A lysine projects from a helix of the target, the Pasteurellaceae HTH-type transcriptional repressor CzrA, offering a binder both a charged tip and a greasy stem. The rest of the site spans helices, strands and loops, and the starting design is a helical minibinder of 72 residues.

Target: MNCHLPNSVELERTAKMFNALGDPARLKLLIHLRQGEHCVNELAELENAKIGTISARLKILFESNLVKKRRDEKYICYSLADQHVALLLDTMLAHANECISATHKESHYE

Starting binder: SLKERLEDKFDESVKAFYEALRKSDDDEYLDKLNDRLLDIYLEVKDSEDDERIAEAISEMEEILNKFLAAIQ

The predicted pose of the binder on its target:
Amino acid sequence: MNCHLPNSVELERTAKMFNALGDPARLKLLIHLRQGEHCVNELAELENAKIGTISARLKILFESNLVKKRRDEKYICYSLADQHVALLLDTMLAHANECISATHKESHYE
Amino acid sequence: SLKERLEDKFDESVKAFYEALRKSDDDEYLDKLNDRLLDIYLEVKDSEDDERIAEAISEMEEILNKFLAAIQ
Repeated sequence: MNCHLPNSVELERTAKMFNALGDPARLKLLIHLRQGEHCVNELAELENAKIGTISARLKILFESNLVKKRRDEKYICYSLADQHVALLLDTMLAHANECISATHKESHYE
Repeated sequence: SLKERLEDKFDESVKAFYEALRKSDDDEYLDKLNDRLLDIYLEVKDSEDDERIAEAISEMEEILNKFLAAIQ
């Protein structure tokens, strides 16, 4: 395996992505978008939040290249930027669940 | 409070943006205005600089007026 040492641009871009991920409200939006494309009004309803609040969170995610957007005539709709973002979310959520499951396991029927 | 005025103006402006999208075909112009609106809000939402917040509210009102014009 070749070890690539990131340059300063790659480090800054990566750090920006992790900073965007380091907020529970933005993580909730990404989890919704993992289930499929959603327009901004739908995300506001799902979060029981004002459309402005959701729009501001999505702006941060978009500027960090974690989501992509398209115009649906009357609304802006968002989805995960690509499969790398989906894999990252899946991996981190699975890891968190493994830690929780490991600490609460007692016995196995089989 | 000044922060309450910021939040109210921002919410009003975002709502006006989506209303303008429903009534206008110039979506690129509106999208650029909305991007600027969001950038202004994100700059000041956690700021303690009252002078900058007051300027941001005025800038948002200018953008809001452009959305309202597009609704007409």

All structures and changes in binding here come from computation, not experiment. Each variant is made from the best design so far, the incumbent, and compared with it. Substitutions carry forward only when a variant becomes the new incumbent.

Problem: Is the variant with V14->Y and L21->Y, in the binder's first helix, better than the incumbent, worse, or the same?

Solution: Worse, by prediction. Y14 keeps valine's contacts with target I51 and G52 and hydrogen-bonds to S55. Y21 reaches beyond target R71 to K74, Y75 and I76, with hydrogen bonds to R71 and the D72 backbone. These added contacts do not explain the decline.

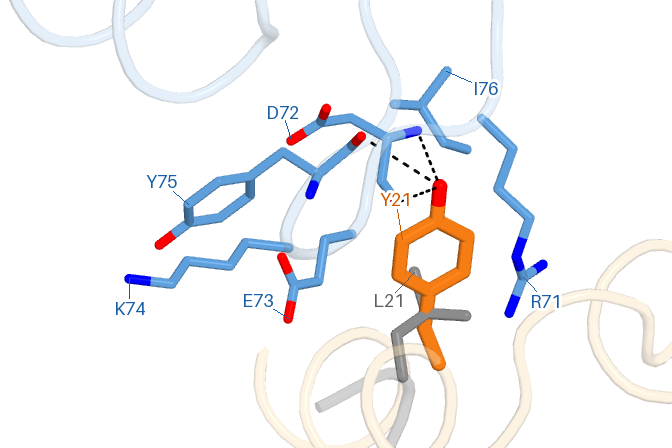
L21->Y beside target R71 to I76, with the old side chain gray, the new one orange and target residues blue. Throughout, dashed lines are the polar contacts of just the one model drawn; the text follows the consensus of the predictions, so the two can differ.

Problem: Should Y41->R, in the binder's second helix, be avoided?

Solution: Yes, predicted binding drops sharply. Tyrosine rests against target A56, whereas arginine finds no lasting contact. An aromatic ring probably covers alanine's methyl group better than a flexible, charged chain can.

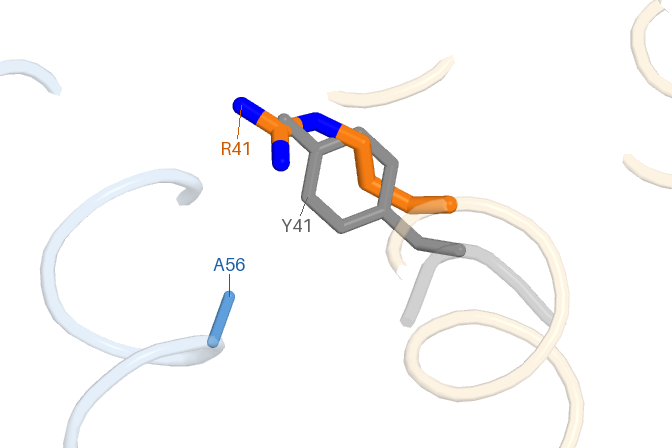
Y41->R near target A56.

Problem: Rank L38->Q, in the second helix, against the incumbent: which binds more strongly?

Solution: The incumbent is predicted to. Glutamine retains leucine's contacts with target S55 and K59 and hydrogen-bonds to S55, while binder D11 gains hydrogen bonds to the target backbone. These may not repay the cost of stripping water from a polar amide.

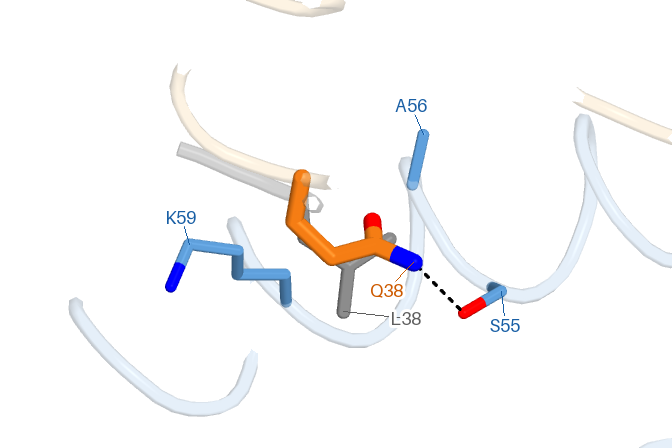
L38->Q with target S55, A56 and K59.

Problem: True or false: D11->T, in the first helix, weakens binding.

Solution: True, it is computed to be weaker. Aspartate grazes target K50, I51 and G52, while threonine brushes only K50. Its short, branched side chain may reach the target less well, and it is generally a poor fit for a helix.

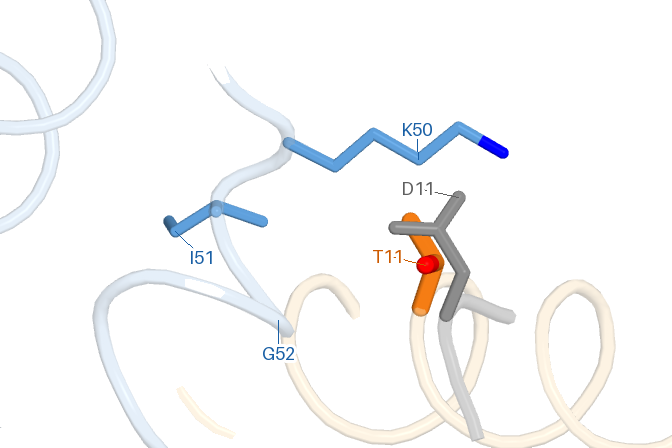
D11->T by target K50, I51 and G52.

Problem: Do F17->V and R22->M, together in the first helix, make binding better, worse, or no different?

Solution: Far worse, in the prediction. In the incumbent, F17 lies against target I76 and R22 against target K74, but the variant cannot be placed reliably. Valine may be too short to reach I76, although neither substitution is tested alone.

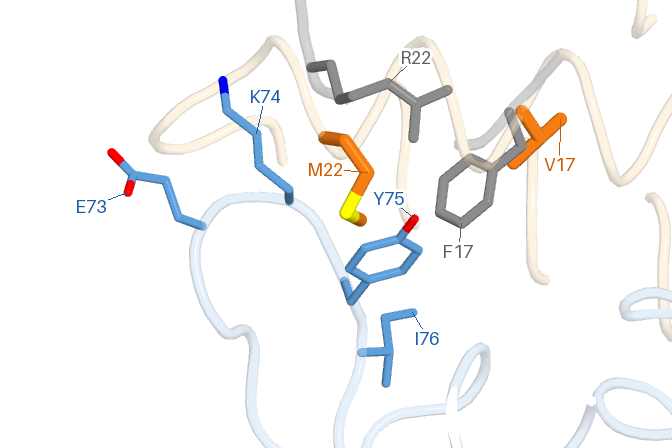
F17->V and R22->M laid onto the earlier pose, with target E73 to I76.

Problem: Should the pairing of Y18->D in the first helix and D35->K in the second be avoided?

Solution: Yes, modelled binding falls steeply, with no dependable arrangement of the complex. The incumbent's Y18 covers target V40, I51 and I76, and its D35 forms a salt bridge with target K59. Either a charge on that nonpolar patch or a lysine facing a lysine could be responsible.

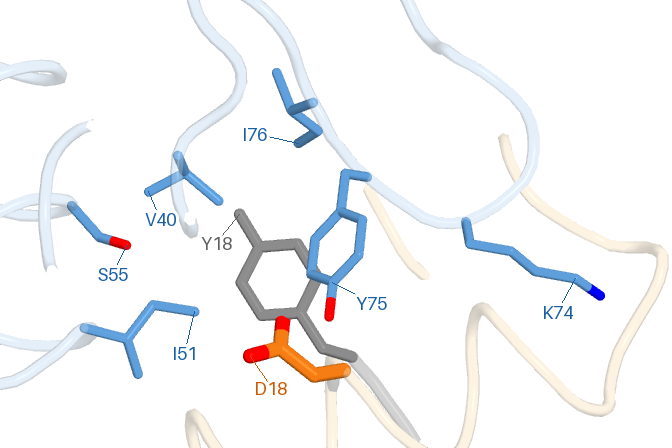
Y18->D laid onto the earlier pose, with target V40, I51 and I76.

Problem: Which holds the target more tightly, L38->Y or the incumbent?

Solution: The incumbent, by a wide predicted margin. Leucine fits against target S55 and K59, while the tyrosine variant has no trustworthy placement. The ring is plausibly too bulky for the space between the helices.

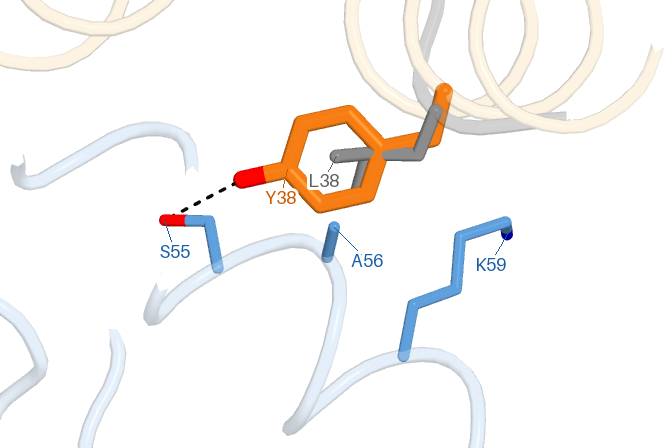
L38->Y alongside target S55, A56 and K59.

Problem: True or false: R22->K makes a weaker binder.

Solution: False; predicted binding barely shifts, and the incumbent stays. Lysine lies along target K74 as arginine does, suggesting that either long, basic side chain serves beside this loop.

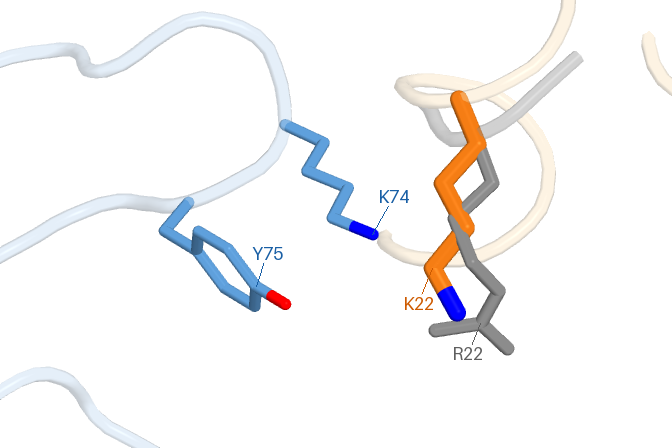
R22->K next to target K74 and Y75.

Problem: Is L21->D with R22->Y better, worse, or the same?

Solution: Worse, as modelled. Aspartate loses leucine's contact with target R71, and Y22 gives up target K74 for a hydrogen bond to R71. No steady salt bridge forms from D21, so an acid near an arginine does not guarantee pairing.

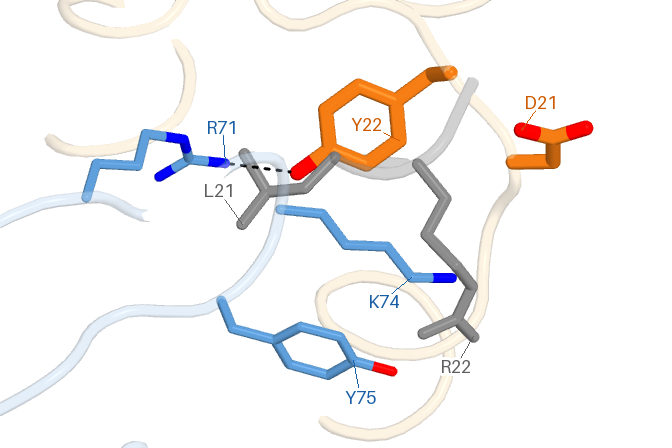
L21->D and R22->Y with target R71, K74 and Y75.

Problem: Should a designer steer clear of D11->W with V14->F?

Solution: Yes, expected binding drops greatly. Binder D11 only skims target K50, I51 and G52, while V14 sits against the latter two. With both enlarged, no convincing complex emerges. Glycine permits a close approach, which two large rings may obstruct, but their separate effects are unknown.

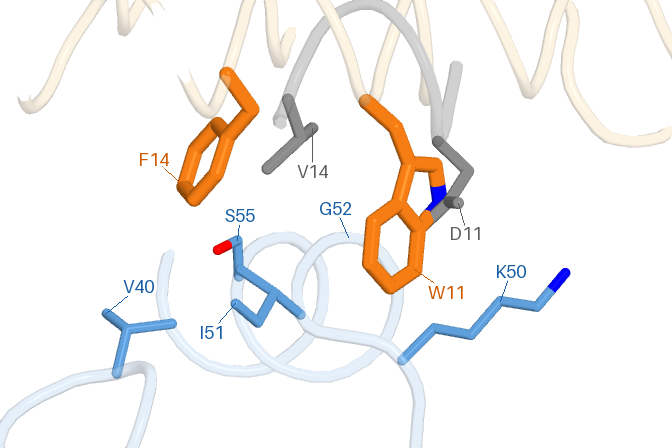
D11->W and V14->F near target V40, K50, I51, G52 and S55.

Problem: Rank L38->I with Y41->P against the incumbent: which binds more strongly?

Solution: The incumbent is computed to be far stronger. Position 38 shifts from target S55 to A56 while keeping K59, and proline loses tyrosine's hold on A56. Binder L42 also leaves target K59 and I60, though binder Y18 gains a hydrogen bond to S55. Proline may distort the second helix, but its effect is not isolated.

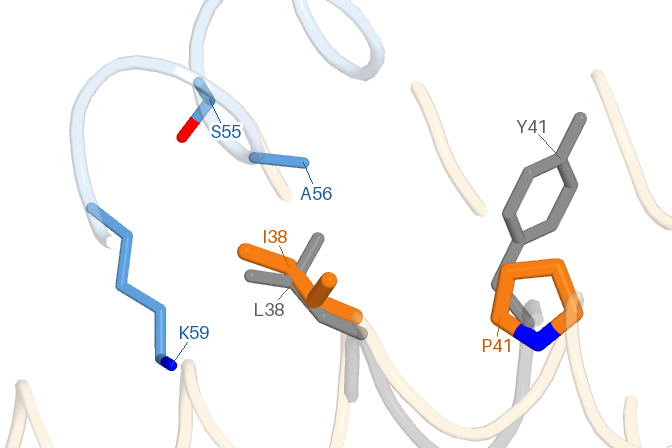
L38->I and Y41->P with target S55, A56 and K59, the old binder laid onto the new pose.

Problem: True or false: F10->Y, in the first helix, weakens binding.

Solution: True, predicted binding becomes much weaker. Both rings rest on target G52, and tyrosine adds a hydrogen bond to its backbone. The contacts do not account for the loss, though partly burying a hydroxyl might cost more than the bond returns.

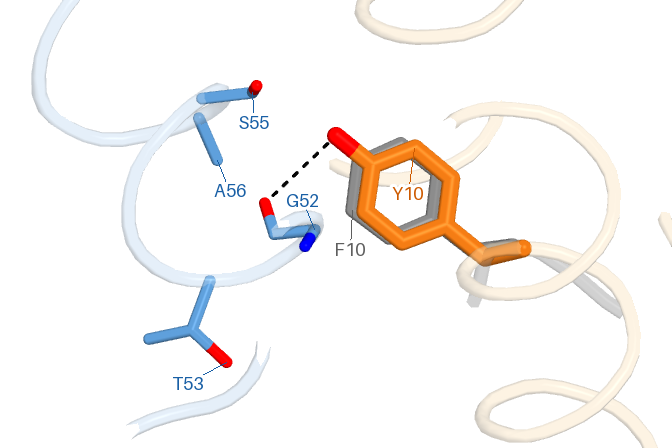
F10->Y beside target G52, T53, S55 and A56.

Problem: Is D11->Q better than the incumbent, worse, or the same?

Solution: Better, by prediction, and this variant becomes the incumbent. Where aspartate hardly reaches the target, glutamine settles against K50 and G52 and hydrogen-bonds to the G52 backbone and to T53. Its extra length probably brings the amide within range of partners that aspartate and threonine engage poorly.

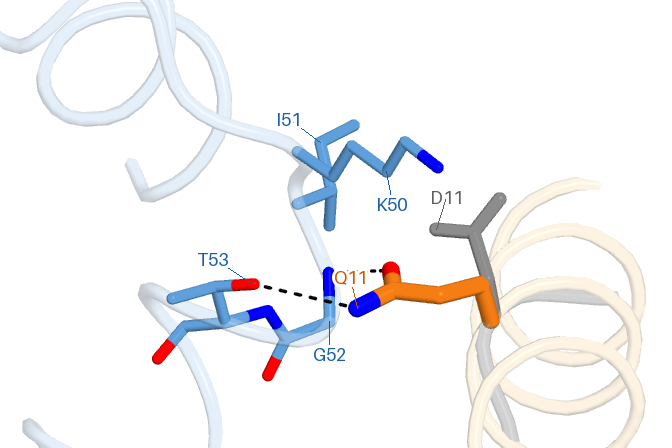
D11->Q with target K50, I51, G52 and T53.

Problem: Should Q11->D combined with D27->E, in the second helix, be avoided?

Solution: Yes, computed binding falls a long way. Restoring aspartate at position 11 removes the hydrogen bonds to target G52 and T53. E27 still touches target R71 but lacks the salt bridge that D27 makes. The reversal likely explains part of the drop, while the share due to glutamate is uncertain.

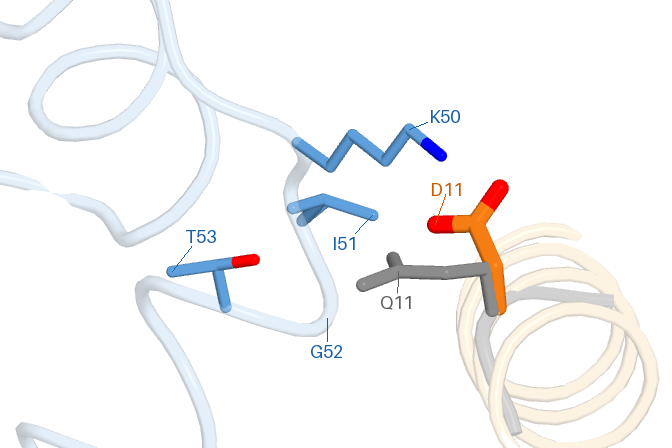
Q11->D by target K50, I51, G52 and T53.

Problem: Which is the stronger binder, the incumbent or the variant with L42->M in the second helix?

Solution: The incumbent, by a large modelled margin. Leucine spans target K59 and I60, whereas methionine keeps only I60. New contacts from binder L21 to target I76 and from binder L38 to target A56 do not compensate. Branched leucine may fit the lysine's stem better than flexible methionine does.

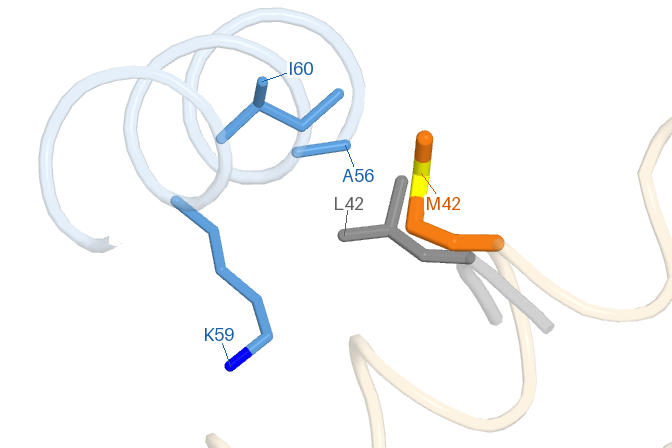
L42->M near target A56, K59 and I60.

Problem: True or false: Y18->V makes a weaker binder.

Solution: True, it is expected to be weaker. In this incumbent, tyrosine covers target V40, I51 and Y75. Valine makes no persistent contact, although binder L38 picks up target A56. Being nonpolar seems insufficient here without the reach of a large side chain.

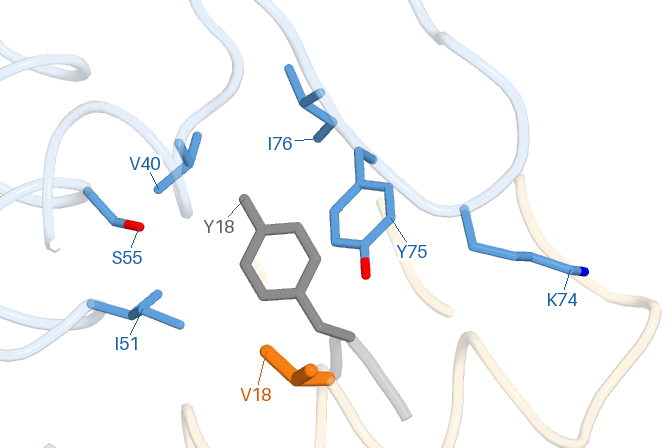
Y18->V with target V40, I51, Y75 and I76.

Problem: Do D27->Y and N34->H, both in the second helix, leave binding better, worse, or the same?

Solution: Better, as computed, and both substitutions are kept. Y27 lies against target R71 without aspartate's salt bridge. H34 lightly brushes target S55 and I76, where asparagine has no steady contact. Binder D31 gains a salt bridge with target K69, while binder D35 comes near the like charge of target E63. A ring against arginine or the new charge pair could help, but neither substitution can take the credit alone.

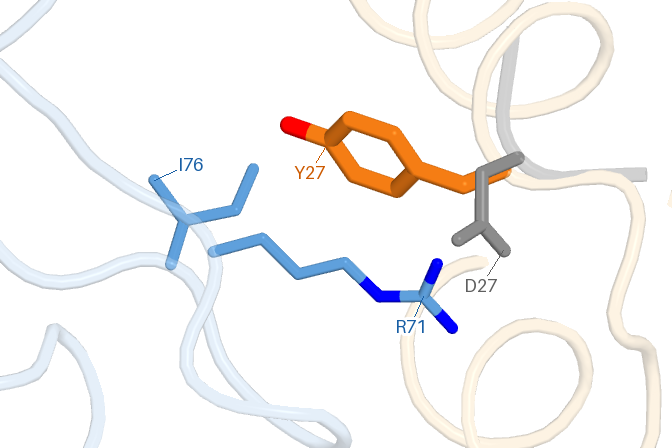
D27->Y beside target R71 and I76.

The best design overall carries D11->Q, D27->Y and N34->H. It is predicted to bind far better than the starting design, and its interface is modelled with confidence.

Final binder: SLKERLEDKFQESVKAFYEALRKSDDYEYLDKLHDRLLDIYLEVKDSEDDERIAEAISEMEEILNKFLAAIQ

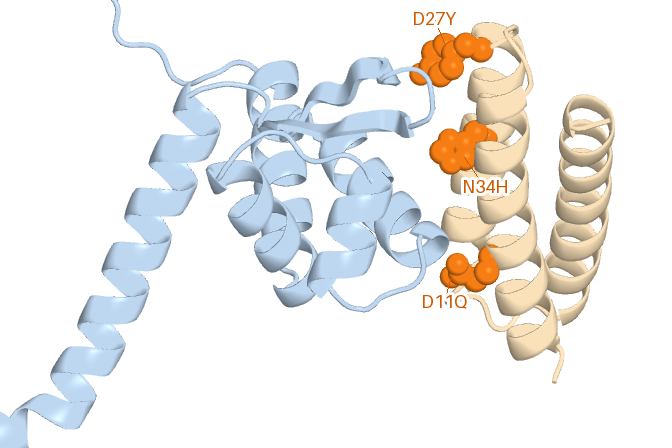
The whole final complex, with the target pale blue, the binder pale orange and the side chains that differ from the start as orange spheres.

Along the binder's first helix, the predictions favor phenylalanine at 10 and compact valine at 14 against target G52, with glutamine at 11 reaching G52 and T53. They favor a large ring at 18 over target V40 and I51, and accept arginine or lysine at 22. Binder F17 and L21 also line the interface, though like V14 they are changed only in pairs.

Along the second helix, they favor surrounding target K59 with leucines at 38 and 42 for its stem and aspartates at 35 and 39 for its charge, although 39 is never varied. Tyrosine at 41 covers target A56, and tyrosine at 27 is favored together with histidine at 34. The predictions argue against charges on the nonpolar contacts, proline within the helix, extra bulk at 10, 14 or 38, and replacing either leucine beside K59. An added hydrogen bond is not enough by itself, since several variants gain one and are still predicted to bind more weakly.